Researcher: The target is peptidyl-tRNA hydrolase, which frees tRNA from unfinished peptides, and the binder is a nanobody.

The target sequence is: MKQVICMRHDLKMRRGKQIAQGAHASMAFLSDRLREKGAISLDDFSEVERTWLSAAFAKVCCRIDSEDELMEIHDKAVAAGLEVHLITDSGRTEFHGQPTRTCLAIGPDLAEKIDEITGHLQLL

The starting nanobody is: QVQLVESGGGVVQPGRSLRLSCAASGFTFSDYRMGWYRQAPGKQRELVAYIFPDDGYTRYADSVKGRFTISRDNSKNTMYLQMNSLKPEDTAVYYCARYSGTSNIVAYWGQGTQVTVSS

Predicted complex (target, then binder):
Amino acid sequence: MKQVICMRHDLKMRRGKQIAQGAHASMAFLSDRLREKGAISLDDFSEVERTWLSAAFAKVCCRIDSEDELMEIHDKAVAAGLEVHLITDSGRTEFHGQPTRTCLAIGPDLAEKIDEITGHLQLL
Amino acid sequence: QVQLVESGGGVVQPGRSLRLSCAASGFTFSDYRMGWYRQAPGKQRELVAYIFPDDGYTRYADSVKGRFTISRDNSKNTMYLQMNSLKPEDTAVYYCARYSGTSNIVAYWGQGTQVTVSS
Repeated sequence: MKQVICMRHDLKMRRGKQIAQGAHASMAFLSDRLREKGAISLDDFSEVERTWLSAAFAKVCCRIDSEDELMEIHDKAVAAGLEVHLITDSGRTEFHGQPTRTCLAIGPDLAEKIDEITGHLQLL
Repeated sequence: QVQLVESGGGVVQPGRSLRLSCAASGFTFSDYRMGWYRQAPGKQRELVAYIFPDDGYTRYADSVKGRFTISRDNSKNTMYLQMNSLKPEDTAVYYCARYSGTSNIVAYWGQGTQVTVSS
């Protein structure tokens, strides 16, 4: 099991900003379910997700170099039946006030399933 | 209380245009990614296009690129699909969709509107 974070390297974000954006993406499947349901329990997760949450919590970060490349990965992962969370930064503190798609997270899910989508990407 | 109501479907000849509308209520429309899906008889429901709430970024299925345009008017809580150069293979029930949070998961569907392209 793993979760993969695809991070836009071309945006030249400071290290702290990259970490914050990646944290947003990684938490999103939890926080989205909490917001939609008002409460969450282990019954709200698939067997794969529960296994990941109870084990090493493995995460891999990959490099993405454009918005088009990020969205291609997004669409391929969606077509493969994977859960994908896309982060748009508001642009309030960076990006000249423009909303910016900065990163996404895929899974957590089976590593081989995710690797078909992201296995060719350079690690960040 | 979330409601998505499609309109604008109908029967048209190949090469003609239609414009679909999705009137939304029961949620803050401007906060959510919205999309159009379609389902032809005997086939699975498929993505046509989606549009982001923040900057209106859009993506399209390859089969409709250059012919269809998705748009939204947040002041009217309405999403649109302009369908130009219609083909018989565009015949389907078209569904309005609201996504869940930041995810690709559709949380709510409309009832659908029929589009039929035939000579």

Where do they meet?

Modeller: The nanobody's CDR loops lie across target helices and neighbouring strands. Every structure and outcome here is a computed prediction, with no binding measurements behind it. Numbering runs sequentially along each chain, without an antibody scheme.

Researcher: Binder Asn104, in CDR3, rests on target Val78 and hydrogen-bonds to the backbone of Leu82 and Val84. Should I worry that Asn104 to Ser might wreck binding?

Modeller: No, it is predicted to enhance it. Serine keeps the bonds to target Val84, packs against that residue and hydrogen-bonds to His74. The smaller side chain probably fits better between helix and strand. This variant becomes the parent sequence.

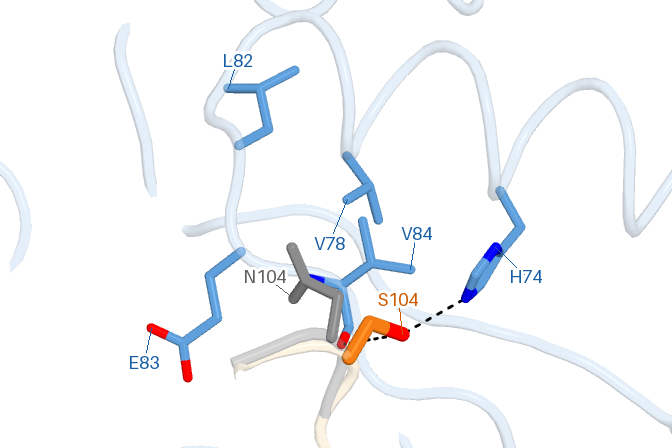
Asn104 to Ser, with the old side chain gray, the new one orange, and target residues including His74, Val78 and Val84 blue. Only one of the repeated predictions is pictured each time, with dashes for its possible hydrogen bonds; only those that persist from model to model count as bonds in the text.

Researcher: Binder Tyr50, in CDR2, touches target Met71 and hydrogen-bonds to His74 and Asp75, while binder Ser103 grazes target Asp32 and Glu83 through His85. Is the target bound less tightly after Tyr50 to Phe plus Ser103 to His?

Modeller: Yes, far less tightly in the prediction, and no reliable pose emerges. Losing the tyrosine hydroxyl or crowding CDR3 could each be responsible.

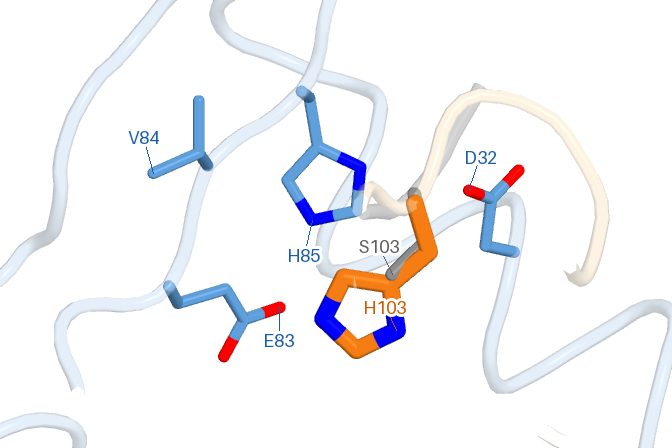
Ser103 to His beside target Asp32, Glu83, Val84 and His85.

Researcher: Binder Ser104 bonds to target His74 and the Val84 backbone. Does Ser104 to Asp make the binder less effective?

Modeller: Yes, it is predicted to be much less effective. Aspartate keeps target His74 but loses Val84, and binder Arg33 loses its bond to target His74. A carboxylate probably suits this spot poorly because it cannot donate a hydrogen bond to a backbone carbonyl.

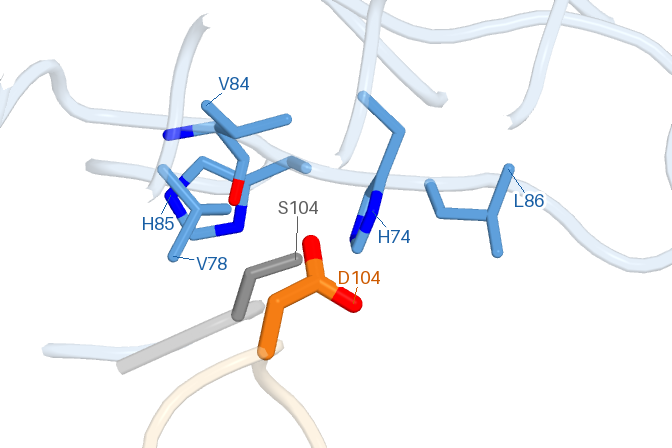
Ser104 to Asp among target His74, Val78 and Val84.

Researcher: How does Ser104 to Arg, replacing that same serine, stack up against the parent sequence?

Modeller: Far behind it on predicted binding. Arginine lies along target Glu83 through His85 and forms a salt bridge with Glu83, but gives up the hydrogen bonds to His74 and Val84. It seems too long for serine's niche.

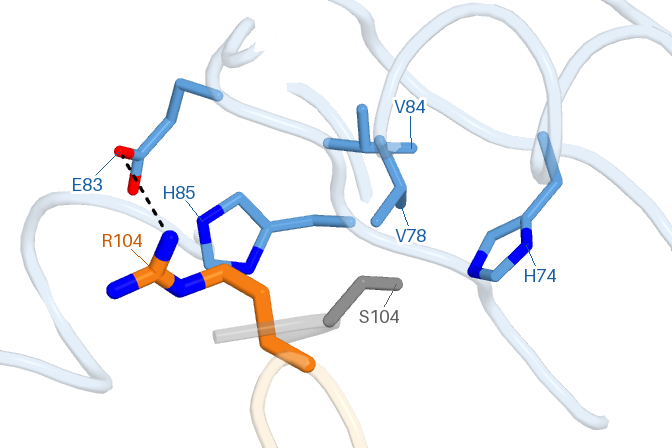
Ser104 to Arg with target His74, Glu83, Val84 and His85.

Researcher: Binder Phe52, in CDR2, sits against target Met71, Leu86 and Arg101. Would Phe52 to Ile make binding worse or better?

Modeller: Much worse, as modelled. Isoleucine hardly reaches those residues, and new hydrogen bonds elsewhere in CDR2 do not compensate. Hydrophobicity is apparently not enough when the side chain is short and branched.

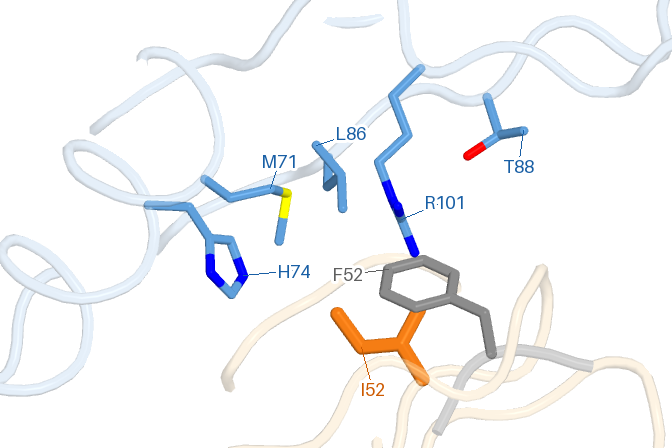
Phe52 to Ile facing target Met71, Leu86 and Arg101.

Researcher: Another variant pairs Phe52 to Met, at that patch, with Thr102 to Ser in CDR3. The threonine hydrogen-bonds to target Asp32, His85 and the Leu86 backbone. Should I fear for binding?

Modeller: No, predicted binding stays about the same. Serine preserves those bonds, suggesting that threonine's methyl is dispensable, and methionine still reaches target Leu86. Neither mutation is carried forward.

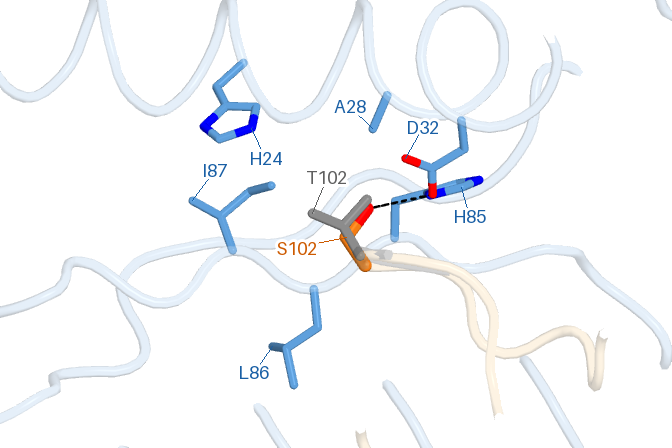
Thr102 to Ser near target Asp32, His85 and Leu86.

Researcher: Binder Tyr50 bonds to target His74 and Asp75, and binder Ser104 to target His74 and Val84. Is the target held less tightly after Tyr50 to Arg with Ser104 to Tyr?

Modeller: Yes, the expected hold is far weaker. The nanobody cannot be placed with confidence, so contacts offer no explanation, and neither mutation can be singled out.

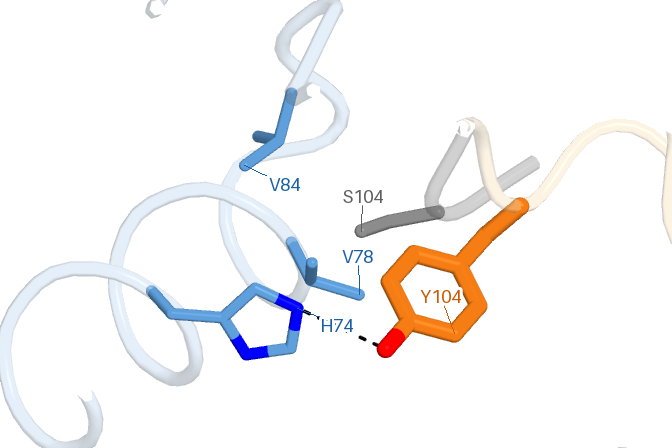
Ser104 to Tyr beside target His74, Val78 and Val84.

Researcher: Back at the ring touching target Met71, Leu86 and Arg101, does Phe52 to Trp render the binder less effective?

Modeller: No, it is predicted to be about equally effective. Tryptophan covers target Met71, His74 and Leu86. Hydrogen bonds appear elsewhere while binder Tyr50 loses some packing, so the changes may cancel. The parent sequence keeps Phe52.

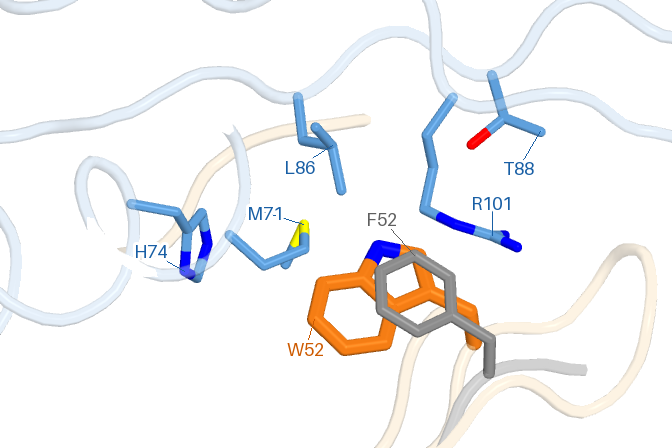
Phe52 to Trp against target Met71, His74 and Leu86.

Researcher: Binder Tyr57, in CDR2, leans on target Glu67, Met71 and Arg101. How does Tyr57 to Arg compare with the parent sequence?

Modeller: It falls behind in computed binding. Arginine makes salt bridges with target Glu67 and Asp68, but loses Met71 and brings its positive charge near Arg101. Repulsion and lost packing plausibly outweigh the new pairs.

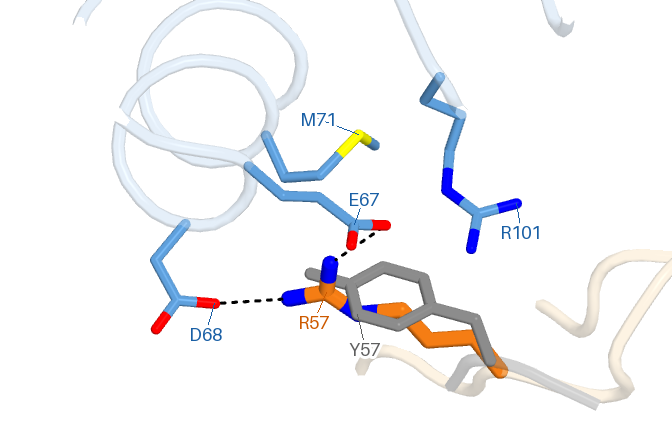
Tyr57 to Arg among target Glu67, Asp68, Met71 and Arg101.

Researcher: Binder Arg59, also in CDR2, contacts target Met71 and forms a salt bridge with Asp75. Would Arg59 to Tyr be worse or better for binding?

Modeller: Better, by prediction. Tyrosine lies against target Asp75. Binder Tyr50, Phe52 and Asp54 gain contacts with target Val78, His74 and Arg101, respectively, though some other packing is lost. The benefit may come from this resettling of CDR2. Tyr59 joins the parent sequence.

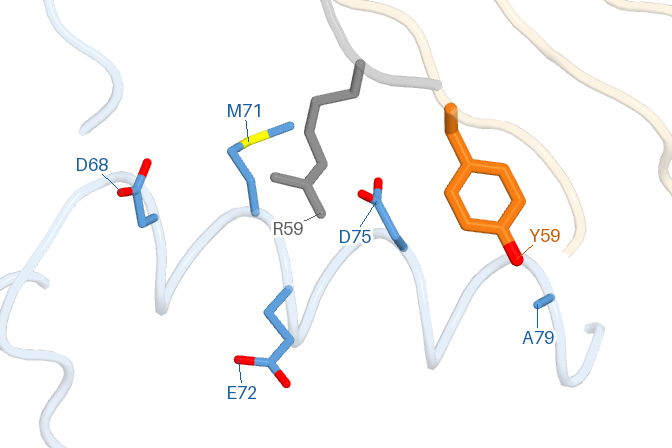
Arg59 to Tyr near target Met71 and Asp75.

Researcher: In CDR3, binder Gly101 only brushes target Asp32, and binder Ser103 still grazes that residue and target Glu83 through His85. Should I worry about Gly101 to Ser together with Ser103 to Gly?

Modeller: No, binding is expected to improve. Binder Ser101 hydrogen-bonds to target Asp32 and Arg35, binder Ser100 gains a bond to that aspartate, and binder Gly103 makes little contact. The added bonds may help, as may glycine's flexibility, but the credit cannot be divided. Both mutations enter the parent sequence.

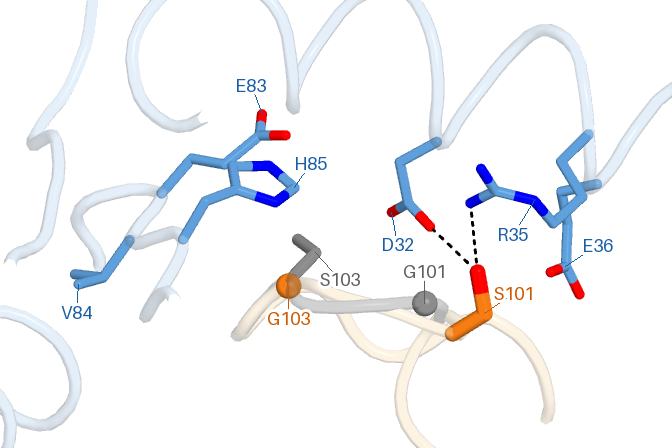
Gly101 to Ser and Ser103 to Gly with target Asp32, Arg35 and His85.

Researcher: Binder Tyr59 rests on target Asp75. Is the target bound less tightly after the reversal, Tyr59 to Arg?

Modeller: Yes, far less tightly, as computed. The salt bridge to target Asp75 returns, but binder Tyr50 loses its bond to target His74 and its contact with Val78. The arrangement around tyrosine seems worth more than the charge pair.

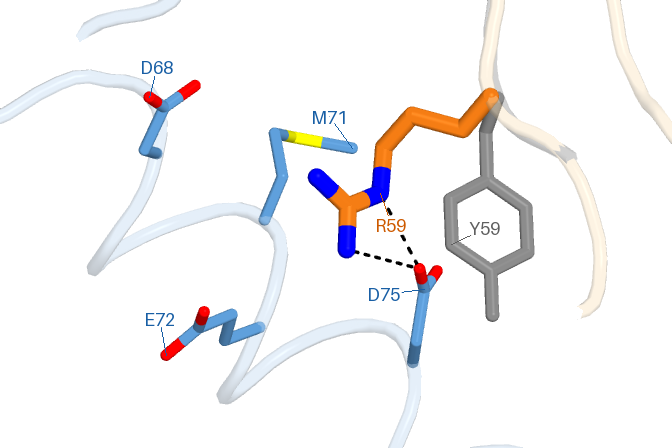
Tyr59 to Arg near target Met71 and Asp75, with the old binder laid onto the new pose.

Researcher: At that same contact with target Asp75, does Tyr59 to Lys make the binder less effective?

Modeller: Yes, less effective in the prediction. Lysine touches the aspartate without forming a salt bridge, and binder Tyr50 suffers the same losses. That suggests binder Tyr59 helps position its neighbour.

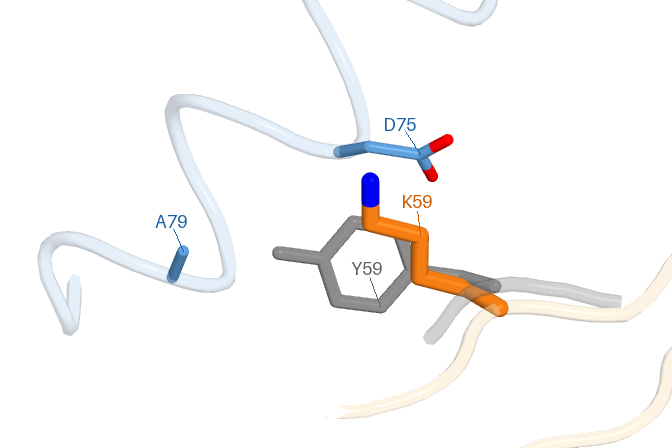
Tyr59 to Lys beside target Asp75 and Ala79.

Researcher: Binder Tyr50 bonds to target His74 and Asp75 and touches Val78, while binder Ile105, in CDR3, lies against target Glu83. Where does Tyr50 to Val with Ile105 to Asn stand against the parent sequence?

Modeller: Far behind on modelled binding, with no trustworthy pose to inspect. Valine lacks tyrosine's reach and hydroxyl, but losing the isoleucine could also matter.

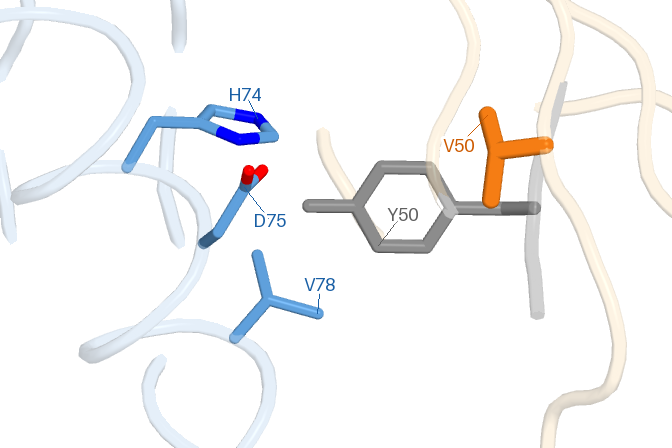
Tyr50 to Val facing target His74, Asp75 and Val78.

Researcher: Binder Gly103 skims target Asp32, Val84 and His85. Would Gly103 to Asp make binding worse or better?

Modeller: Worse, according to the prediction. Aspartate gains a hydrogen bond to target His85 but sits near the negative Asp32 and Glu83. Binder Ser100 and Ser101 each lose a bond to target Asp32, so repulsion probably unsettles the loop.

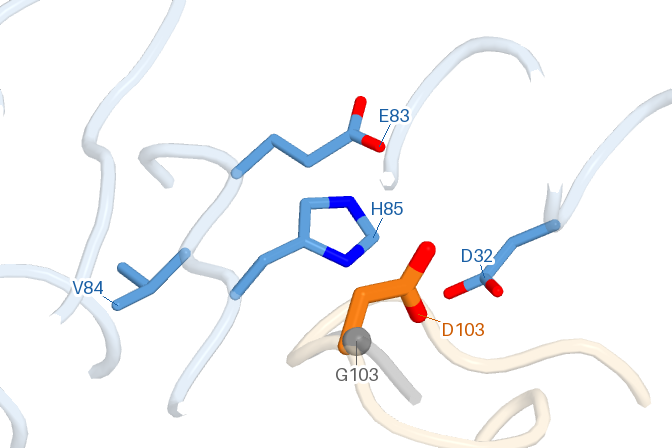
Gly103 to Asp among target Asp32, Glu83 and His85.

Researcher: Which design is best overall?

Modeller: The one combining Arg59 to Tyr, Gly101 to Ser, Ser103 to Gly and Asn104 to Ser. It is predicted to bind far better than the start, with a confidently modelled interface.

Its sequence is: QVQLVESGGGVVQPGRSLRLSCAASGFTFSDYRMGWYRQAPGKQRELVAYIFPDDGYTYYADSVKGRFTISRDNSKNTMYLQMNSLKPEDTAVYYCARYSSTGSIVAYWGQGTQVTVSS

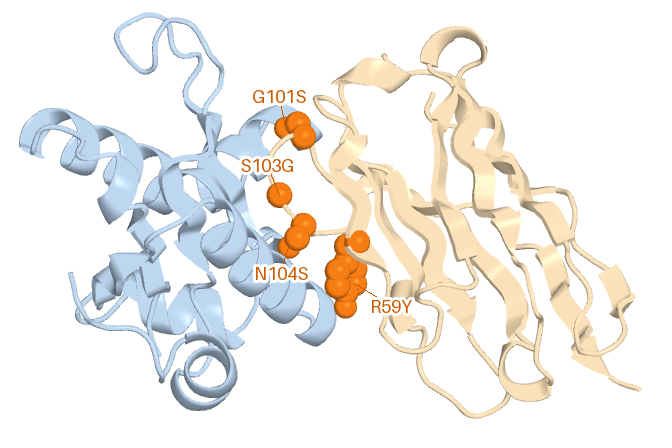
The whole final complex, with the target pale blue, the binder pale orange and side chains that differ from the start as orange spheres.

Researcher: What does this target want from a binder?

Modeller: Over the target helix bearing Met71, His74 and Asp75, the predictions favor aromatics: binder Tyr50 and Tyr57 packing and hydrogen-bonding, with Tyr59 alongside. Binder position 52 seems to need a hydrophobic side chain that reaches target Leu86, as phenylalanine, tryptophan and methionine do.

In CDR3 they favor small residues: hydroxyl groups at positions 100 to 102 facing target Asp32, glycine at binder 103 in combination with Ser101, and Ser104 bonded to the target backbone at Val84. Binder Arg33 bonds to target His74, binder Asp54 and Asp55 pair with target Arg101, and binder Arg98 with target Glu36, though no variant mutates these residues or binder Ser100.

On the binder, the predictions argue against positive charge at 57 or 59, aspartate at 103 or 104, bulk at 104 and isoleucine at 52. Tyr50 is safest kept, although its replacements all come with another mutation. A new salt bridge here appears to be a poor trade for close packing or backbone hydrogen bonds.